# Substitutions in an antibody Fv against a Deinococcus acetyltransferase-like protein

Target sequence: MTGDLQVRNDAAQSRYELTQGGEVLGYAEYEAQGDTLDFTHTQVSEEHQGEGLGERLVRGALDDVRAQGQKVIASCPFVGSFIRKHAEYGDLLA

Starting Fv, heavy chain (HC) and light chain (LC): VH: QVQLKESGPGLVAPSQSLSITCTVSGLSLTRYRFNWVRQPPGKGLEWLGMILSPRLKDYNSTLKSRLSISKDNSKSQIFLKMNSLQTIDDARYYCVRPEDGRKYDMYWGQGTLVTVSA VL: QAVVTQESALTTSPGETVTLTCRSSTGALTNRLRANWVQEKPDHLFTGLIGAKGNRLPGVPARFSGSLIGDKAALTITGAQTEDEAIYFCALQVGTPLVFGGGTKLTVL

Predicted complex (target, then binder):
Amino acid sequence: MTGDLQVRNDAAQSRYELTQGGEVLGYAEYEAQGDTLDFTHTQVSEEHQGEGLGERLVRGALDDVRAQGQKVIASCPFVGSFIRKHAEYGDLLA
Amino acid sequence: QVQLKESGPGLVAPSQSLSITCTVSGLSLTRYRFNWVRQPPGKGLEWLGMILSPRLKDYNSTLKSRLSISKDNSKSQIFLKMNSLQTIDDARYYCVRPEDGRKYDMYWGQGTLVTVSA
Amino acid sequence: QAVVTQESALTTSPGETVTLTCRSSTGALTNRLRANWVQEKPDHLFTGLIGAKGNRLPGVPARFSGSLIGDKAALTITGAQTEDEAIYFCALQVGTPLVFGGGTKLTVL
Repeated sequence: MTGDLQVRNDAAQSRYELTQGGEVLGYAEYEAQGDTLDFTHTQVSEEHQGEGLGERLVRGALDDVRAQGQKVIASCPFVGSFIRKHAEYGDLLA
Repeated sequence: QVQLKESGPGLVAPSQSLSITCTVSGLSLTRYRFNWVRQPPGKGLEWLGMILSPRLKDYNSTLKSRLSISKDNSKSQIFLKMNSLQTIDDARYYCVRPEDGRKYDMYWGQGTLVTVSA
Repeated sequence: QAVVTQESALTTSPGETVTLTCRSSTGALTNRLRANWVQEKPDHLFTGLIGAKGNRLPGVPARFSGSLIGDKAALTITGAQTEDEAIYFCALQVGTPLVFGGGTKLTVL
């Protein structure tokens, strides 16, 4: 059982975090450029779960970007690949 | 004020394991990435690995099979274990907290010297 | 894998301005990816000087500044002091690994 996975923005450290029970399992670093977030690096735990932690993290991050009215630059290949696979996020590209 | 202090065995016999403890004060371990770095005598600096959480770690690819990094948040301690030491592992070993995307300083411990004696 | 290159040694005099540089082999240093600068004084004492956003760390004298010059990171000491004689390392945080330059030995005569 995966427990309660959450995605949150840690603005002080300029990264979105995937957490479970307070433990950070992955993060997506960004550089803010006005109201555009340039995602530069993504790292996730090698934990063996069927849910794809990296995709869960990026989905949560992009959902929050949309909620904040922001745009995205996908310098990180993982985020770029995710957006290509999930066209509903294409409108976030700056 | 953030302080990092390494303690280790000093002298290790060849083929034995190294264990080093980094004790952290002035900062919670739970939200910061910590690194292990070493400096062999007369040489440059080499990154060994990092830990952010028990399930989020990474290691220098050439040393990965011999390294284990862990931490105990309740004791404010970070641990480095390295197996199968040889004289090429002679170095001063440092615990380092680098900047994580914001204005955090790169804090260094004083380092602990490890000598592998035949 | 990045290789970080620095001058091996530089000499200056008290009161002079000196600039140390740092270059990455695998990518240009840019406004979004900068170097940290660290000072090593005798007996292996490392002290951070400049963070990756070009910020001077607390307690670091105002004569130290970090910048980008073209595709390189630069550490400038304006009005060098004799106590600035040290080895200066450039460090890149590229994703997870720290990648260090070989260090520049600064002599102040």

The site spans target strands carrying Arg15, Glu23 to Glu31 and Asp38 to Val44, plus helical Ala12 and Gln13 and the Ser45 to His48 loop. Numbering is sequential along each chain, and residues without HC or LC are the target's. All structures and binding changes here are computed, not measured.

## HC Arg55 to Trp, HC Tyr104 to Phe, LC Arg32 to Asn, LC Thr96 to Ile

How does this mutant compare with the start, the initial working design?

Result: It is expected to bind more weakly and has no reliable pose. Removing the salt bridges from HC Arg55 to Glu23 and LC Arg32 to Asp38 may contribute.

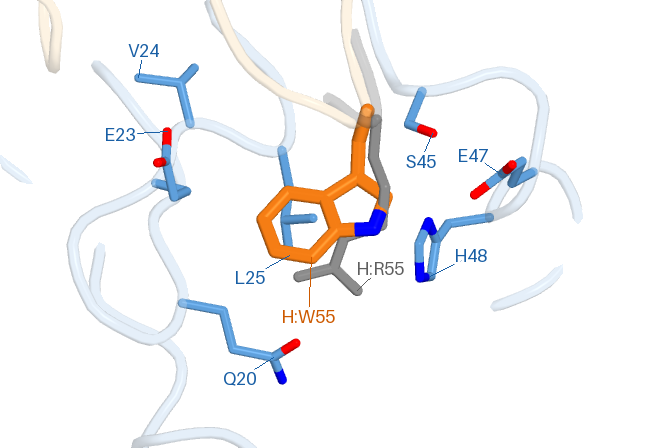
HC Arg55 to Trp near Glu23 and Leu25, with old side chains gray, new ones orange and target residues blue. These views use one predicted model apiece and draw its polar contacts as dashes; some don't hold up in repeat predictions, and the text doesn't count them.

## HC Arg55 to Tyr, HC Leu56 to Ile, HC Asp100 to Met, HC Arg102 to Pro

What follows from changing CDR-H2 and CDR-H3 together?

Result: The mutant outperforms in silico and becomes the working design. HC Tyr55 gives up the Glu23 salt bridge but lies against Glu23, Leu25 and His48, while HC Ile56 keeps the hydrophobic contact with Val24, Leu25 and Tyr27. HC Met100 only grazes the target, and HC Pro102 loses arginine's contacts with Gln13 and Ser14. Ring packing may help, though no substitution is isolated.

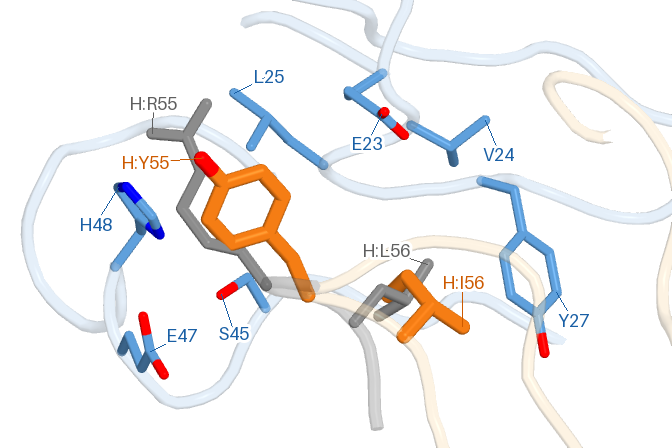
HC Leu56 to Ile and Arg55 to Tyr near Leu25, Tyr27 and His48.

## HC Ser53 to Met, HC Tyr55 to Lys

How do long, flexible side chains fare in CDR-H2?

Result: The calculation strongly disfavors them, leaving the pose uncertain. HC Ser53 hydrogen-bonds to the Val24 backbone, which methionine's side chain cannot do, and lysine lacks tyrosine's flat packing surface.

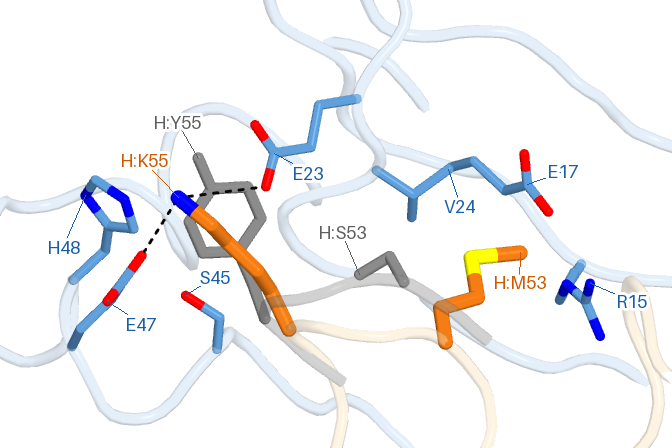
HC Tyr55 to Lys and Ser53 to Met near Glu23 and Val24.

## HC Ser53 to Leu, HC Tyr55 to Leu

What about leucine at both positions?

Result: A much weaker binder is expected, with no dependable pose. The serine hydroxyl and tyrosine ring again go together, so hydrophobicity alone seems insufficient.

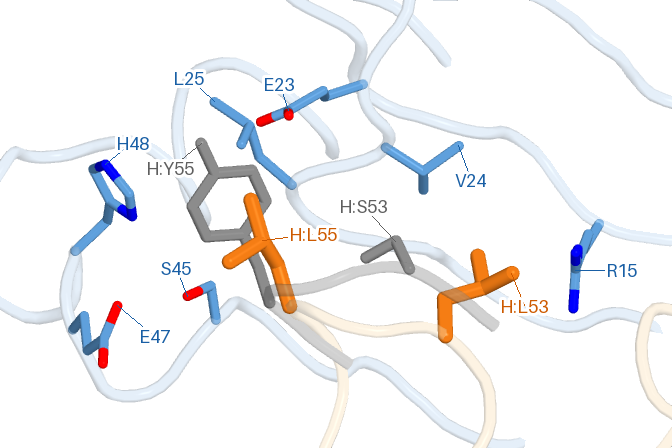
HC Tyr55 to Leu and Ser53 to Leu near Val24 and Leu25.

## HC Arg33 to Lys, HC Ile56 to Leu, LC Arg32 to Ser, LC Leu33 to Asp

Do these four substitutions shift predicted affinity?

Result: It is about unchanged, and the working design stays. HC Lys33 preserves the bonds to Tyr27 and Glu29, and HC Leu56 adds contact with Gly26 and Ser45. LC Ser32 loses the Asp38 salt bridge, which is thus either dispensable or compensated. LC Asp33 makes no lasting contact.

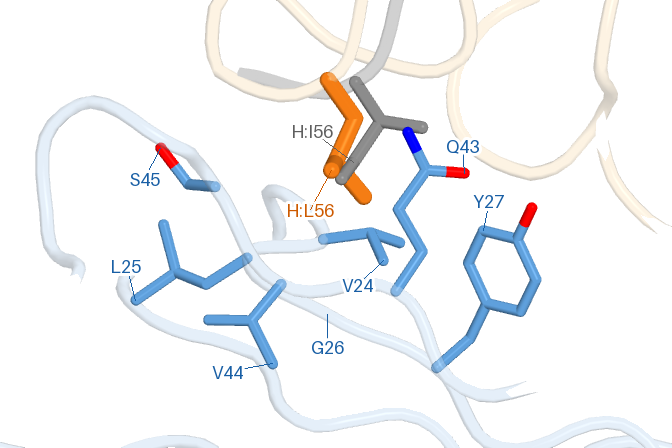
HC Ile56 to Leu near Val24, Gly26 and Tyr27.

## HC Leu52 to Phe, HC Ser53 to Tyr, HC Ile56 to Val, LC Arg32 to Lys

What happens when CDR-H2 side chains change size?

Result: The mutant underperforms badly in silico and lacks a trustworthy pose. HC Leu52 nestles against Arg15, Val24 and Tyr27, where two adjacent aromatic rings may not fit.

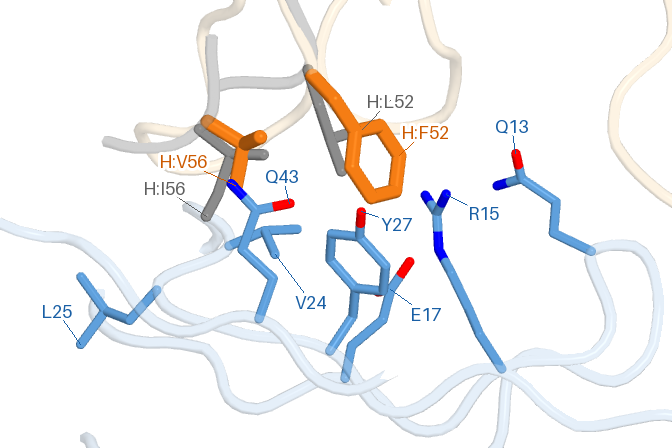
HC Ile56 to Val and Leu52 to Phe, overlaid on the earlier pose, near Val24 and Tyr27.

## HC Arg33 to Asn, HC Ser53 to Thr, HC Ile56 to Leu, HC Pro102 to Asp

How does this mostly polar set compare?

Result: It is expected to reduce affinity sharply, and no clear pose emerges. Asparagine cannot replace HC Arg33's salt bridge to Glu29, and threonine keeps a hydroxyl but may crowd Val24.

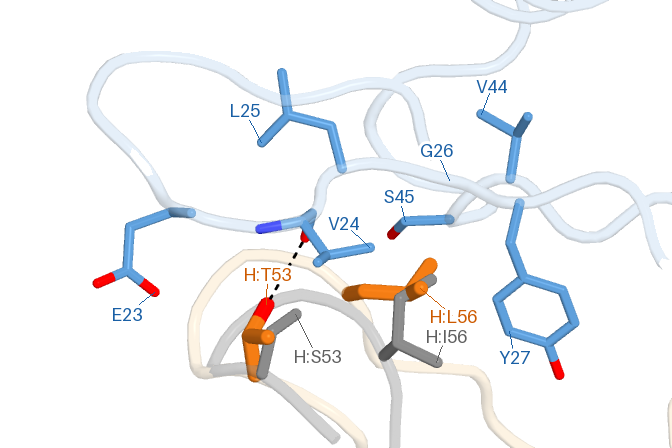
HC Ile56 to Leu and Ser53 to Thr near Val24 and Tyr27.

## HC Arg31 to His, HC Tyr32 to Met

What does this CDR-H1 pair do?

Result: The calculation shows no real preference, so neither substitution is kept. HC His31 retains backbone bonds to Gln13 and Arg15 and replaces a like-charge approach to Arg8 with hydrogen bonds to Arg8 and Glu17. HC Met32 stays peripheral, and LC Arg32 loses contact with Glu31.

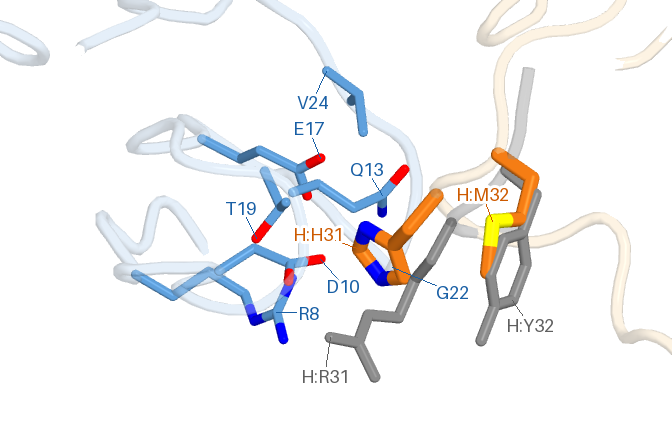
HC Arg31 to His and Tyr32 to Met near Arg8, Gln13 and Glu17.

## HC Arg31 to Ser, HC Ile56 to Leu

How does serine fare at HC 31 alongside leucine?

Result: The mutant underperforms in silico. HC Ser31 keeps the backbone bonds, but HC Leu56 here misses Gln43 and Val44, a possible cost.

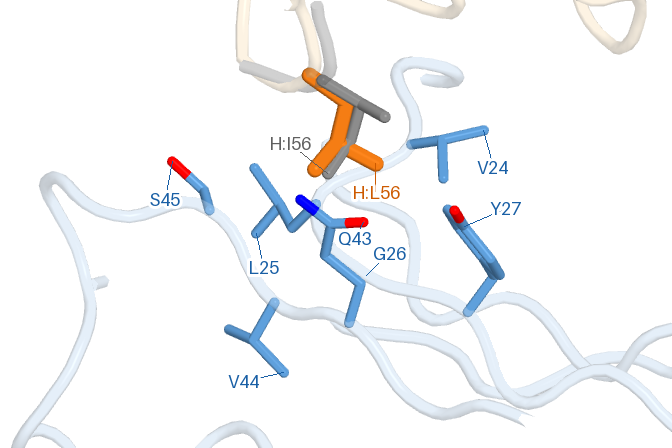
HC Ile56 to Leu near Tyr27, Gln43 and Val44.

## HC Arg31 to Gly, HC Leu52 to Ile, HC Ile56 to Leu, HC Gly101 to Pro

What comes of altering all three HC loops?

Result: Much weaker binding is predicted, without a settled pose. Glycine may loosen CDR-H1 where it bonds to Gln13 and Arg15, while proline restricts CDR-H3 beside Ala12.

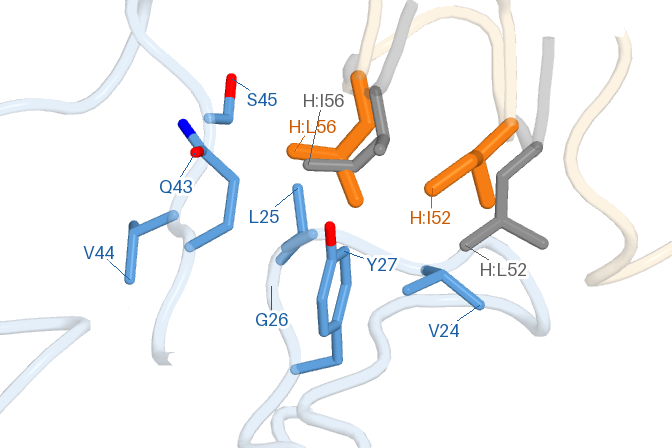
HC Ile56 to Leu and Leu52 to Ile near Val24 and Tyr27.

## HC Tyr32 to Leu, HC Leu52 to Ile

How do these two aliphatic substitutions fare?

Result: They are expected to enhance affinity and enter the working design. Their own contacts do not explain it: HC Ile52 still meets Arg15, Val24 and Tyr27, and HC Leu32 only brushes Gln13. The benefit may be indirect, since HC Arg31 gains a Glu17 salt bridge and Val24 packing, and HC Tyr104 reaches Ala12.

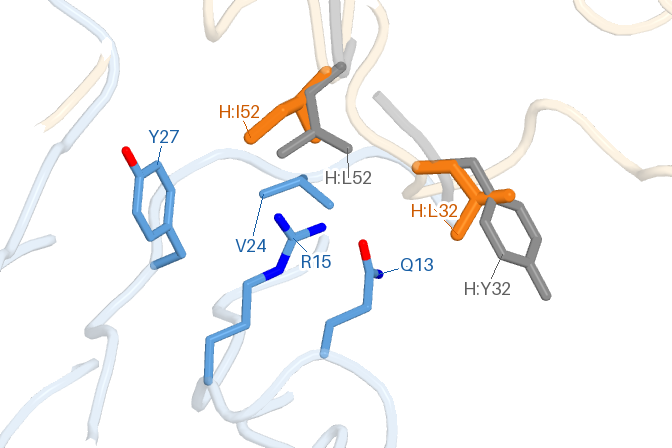
HC Leu52 to Ile and Tyr32 to Leu near Gln13, Arg15 and Val24.

## HC Arg31 to Gln, HC Leu32 to Ser, HC Arg33 to Ser, HC Ile56 to Leu

What is the effect of a neutral, polar stretch in CDR-H1?

Result: The mutant is heavily disfavored by the calculation, its pose unresolved. Removing both arginines forfeits salt bridges to Asp10, Glu17 and Glu29, plausibly too much at once.

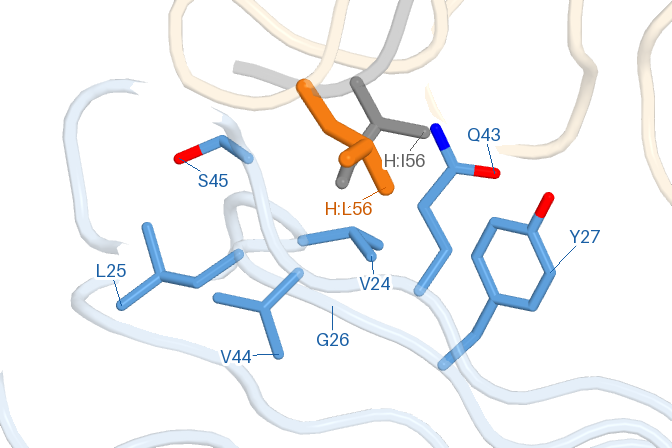
HC Ile56 to Leu near Val24, Leu25 and Tyr27.

## HC Leu32 to Ile, HC Tyr55 to Glu, HC Tyr104 to Ser, LC Arg32 to Lys

What happens when this set replaces two tyrosines?

Result: Predicted affinity falls steeply, with no credible pose. HC Glu55 would face Glu23 and Glu47, suggesting repulsion, and HC Ser104 offers less surface to Ala12 and Gln13.

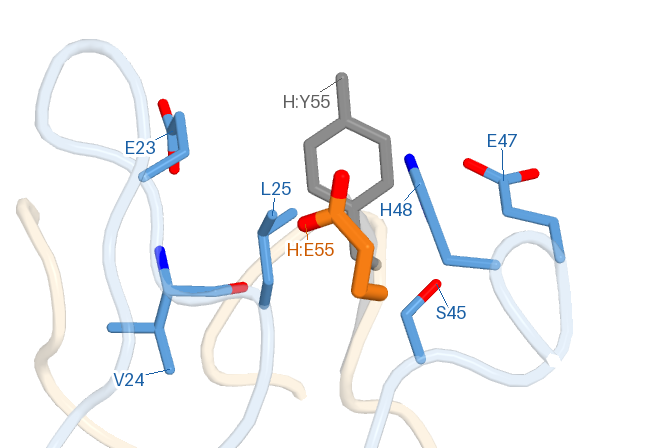
HC Tyr55 to Glu, overlaid on the earlier pose, near Glu23 and Glu47.

## HC Arg31 to Gly, LC Leu29 to Ile

How does one substitution in each CDR1 compare?

Result: This is expected to be a far weaker binder. HC Gly31 keeps its backbone bonds but loses Asp10, Glu17 and Val24, and HC Lys57 drops its bond to Gln43. LC 29 has no stable contact either way, making glycine the likelier cause.

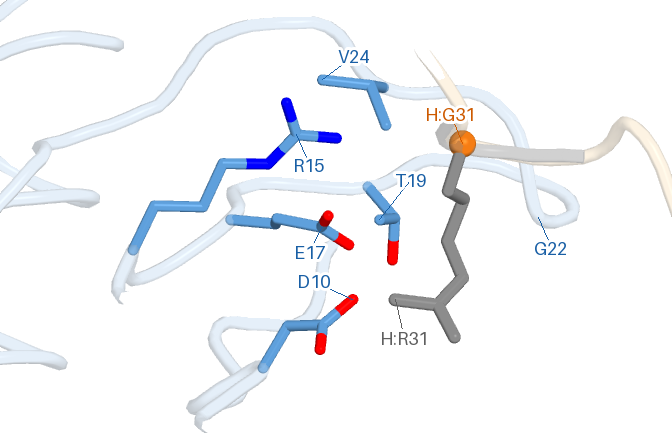
HC Arg31 to Gly near Asp10, Glu17 and Val24.

## HC Tyr55 to Glu, LC Thr96 to Asp

What do two added carboxylates do?

Result: The mutant falls far behind in silico and finds no convincing pose. LC Thr96 only skims Tyr27, His41 and Gln43, so suspicion falls on trading the HC Tyr55 ring for an acid among glutamates.

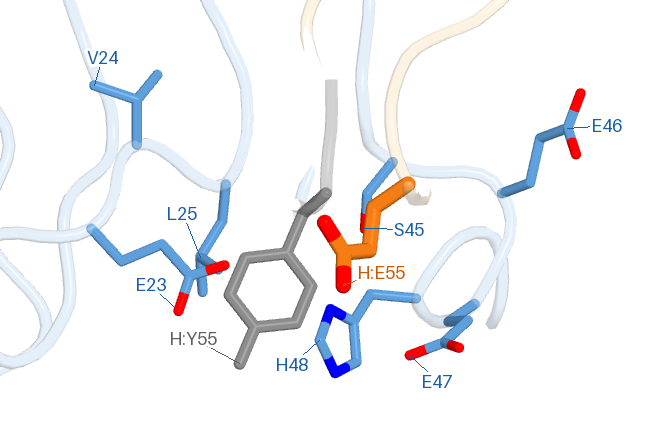
HC Tyr55 to Glu near Glu23, Glu46 and Glu47.

## HC Ser53 to Phe, HC Pro54 to His, HC Arg97 to Ser, LC Gly95 to Tyr

How does a set with three new aromatic rings fare?

Result: A large affinity loss is predicted, and the pose is undetermined. HC Ser53 and Pro54 sit against Val24 and Glu23, probably with little spare room. HC Arg97 and LC Gly95 make only glancing contacts.

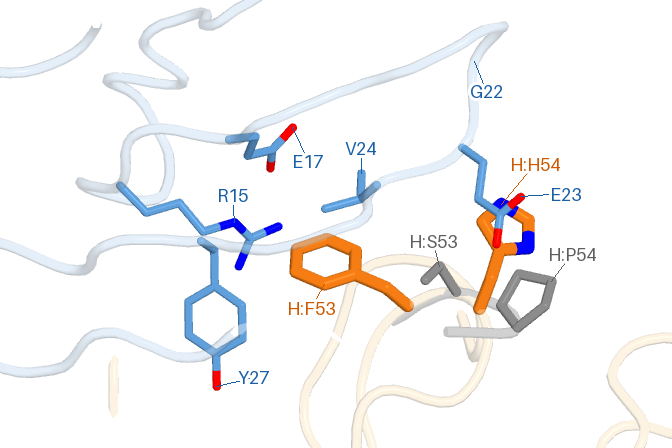
HC Ser53 to Phe and Pro54 to His near Glu23 and Val24.

## HC Arg31 to Gly, HC Leu32 to Lys, HC Ile56 to Leu, LC Arg32 to Lys

What if CDR-H1's positive charge moves along one position?

Result: The calculation strongly disfavors this mutant and cannot place it reliably. Lysine at peripheral HC 32 apparently cannot make up for HC Arg31's contacts with Asp10, Glu17 and Val24.

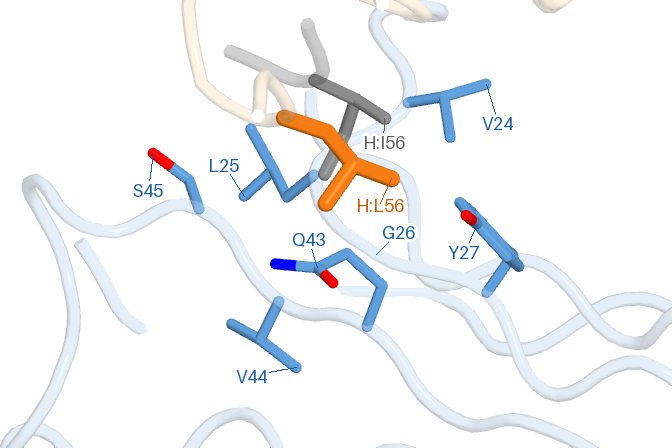
HC Ile56 to Leu near Leu25, Tyr27 and Val44.

## HC Leu29 to Ile, HC Arg31 to Asn, HC Lys103 to Tyr, LC Leu33 to Asp

How does asparagine fare at HC 31 in this company?

Result: The mutant is expected to be a stronger binder and becomes the working design. HC Asn31 gives up the salt bridges and the Gln13 bond but hydrogen-bonds to the Gly22 and Val24 backbone, keeping its Arg15 bond and Val24 packing. The other three positions make no persistent contact. LC Arg34 gains a Glu31 salt bridge and LC Thr96 a bond to His41, so the credit may be shared.

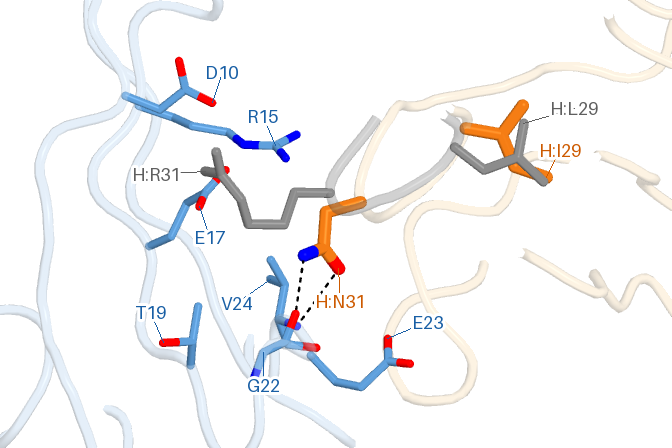
HC Arg31 to Asn and Leu29 to Ile near Arg15, Gly22 and Val24.

## What the target wants from a binder

The best design overall: VH: QVQLKESGPGLVAPSQSLSITCTVSGLSITNLRFNWVRQPPGKGLEWLGMIISPYIKDYNSTLKSRLSISKDNSKSQIFLKMNSLQTIDDARYYCVRPEMGPYYDMYWGQGTLVTVSA VL: QAVVTQESALTTSPGETVTLTCRSSTGALTNRDRANWVQEKPDHLFTGLIGAKGNRLPGVPARFSGSLIGDKAALTITGAQTEDEAIYFCALQVGTPLVFGGGTKLTVL

It far outperforms the start in silico, with moderate confidence in its modelled interface.

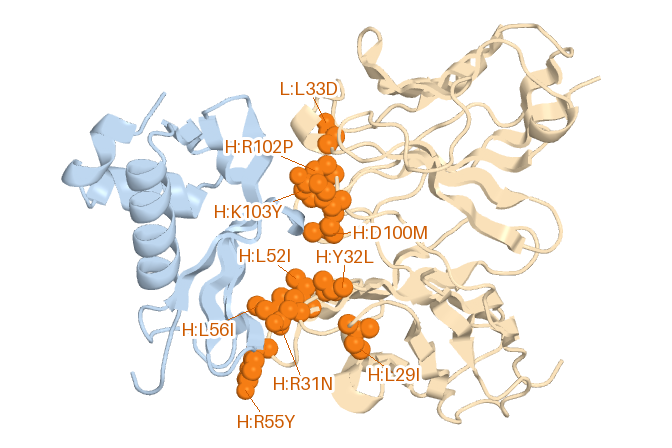
The final complex, with the target pale blue, the binder pale orange and substituted side chains as orange spheres.

The predictions favor a CDR-H2 fitted to the Glu23 to Tyr27 strand: isoleucine at HC 52 and 56, a small serine at HC 53 bonding to the Val24 backbone, and tyrosine at HC 55 against Glu23, Leu25 and His48. HC 31 suits a side chain that reaches Val24 and forms polar bonds, as asparagine does. Around this core, HC Arg33 bonds to Tyr27, while LC Arg32 and Arg34 pair with Asp38 and Glu31.

The predictions argue against anything larger than serine at HC 53, glutamate at HC 55 and glycine at HC 31, although each appears only alongside other substitutions.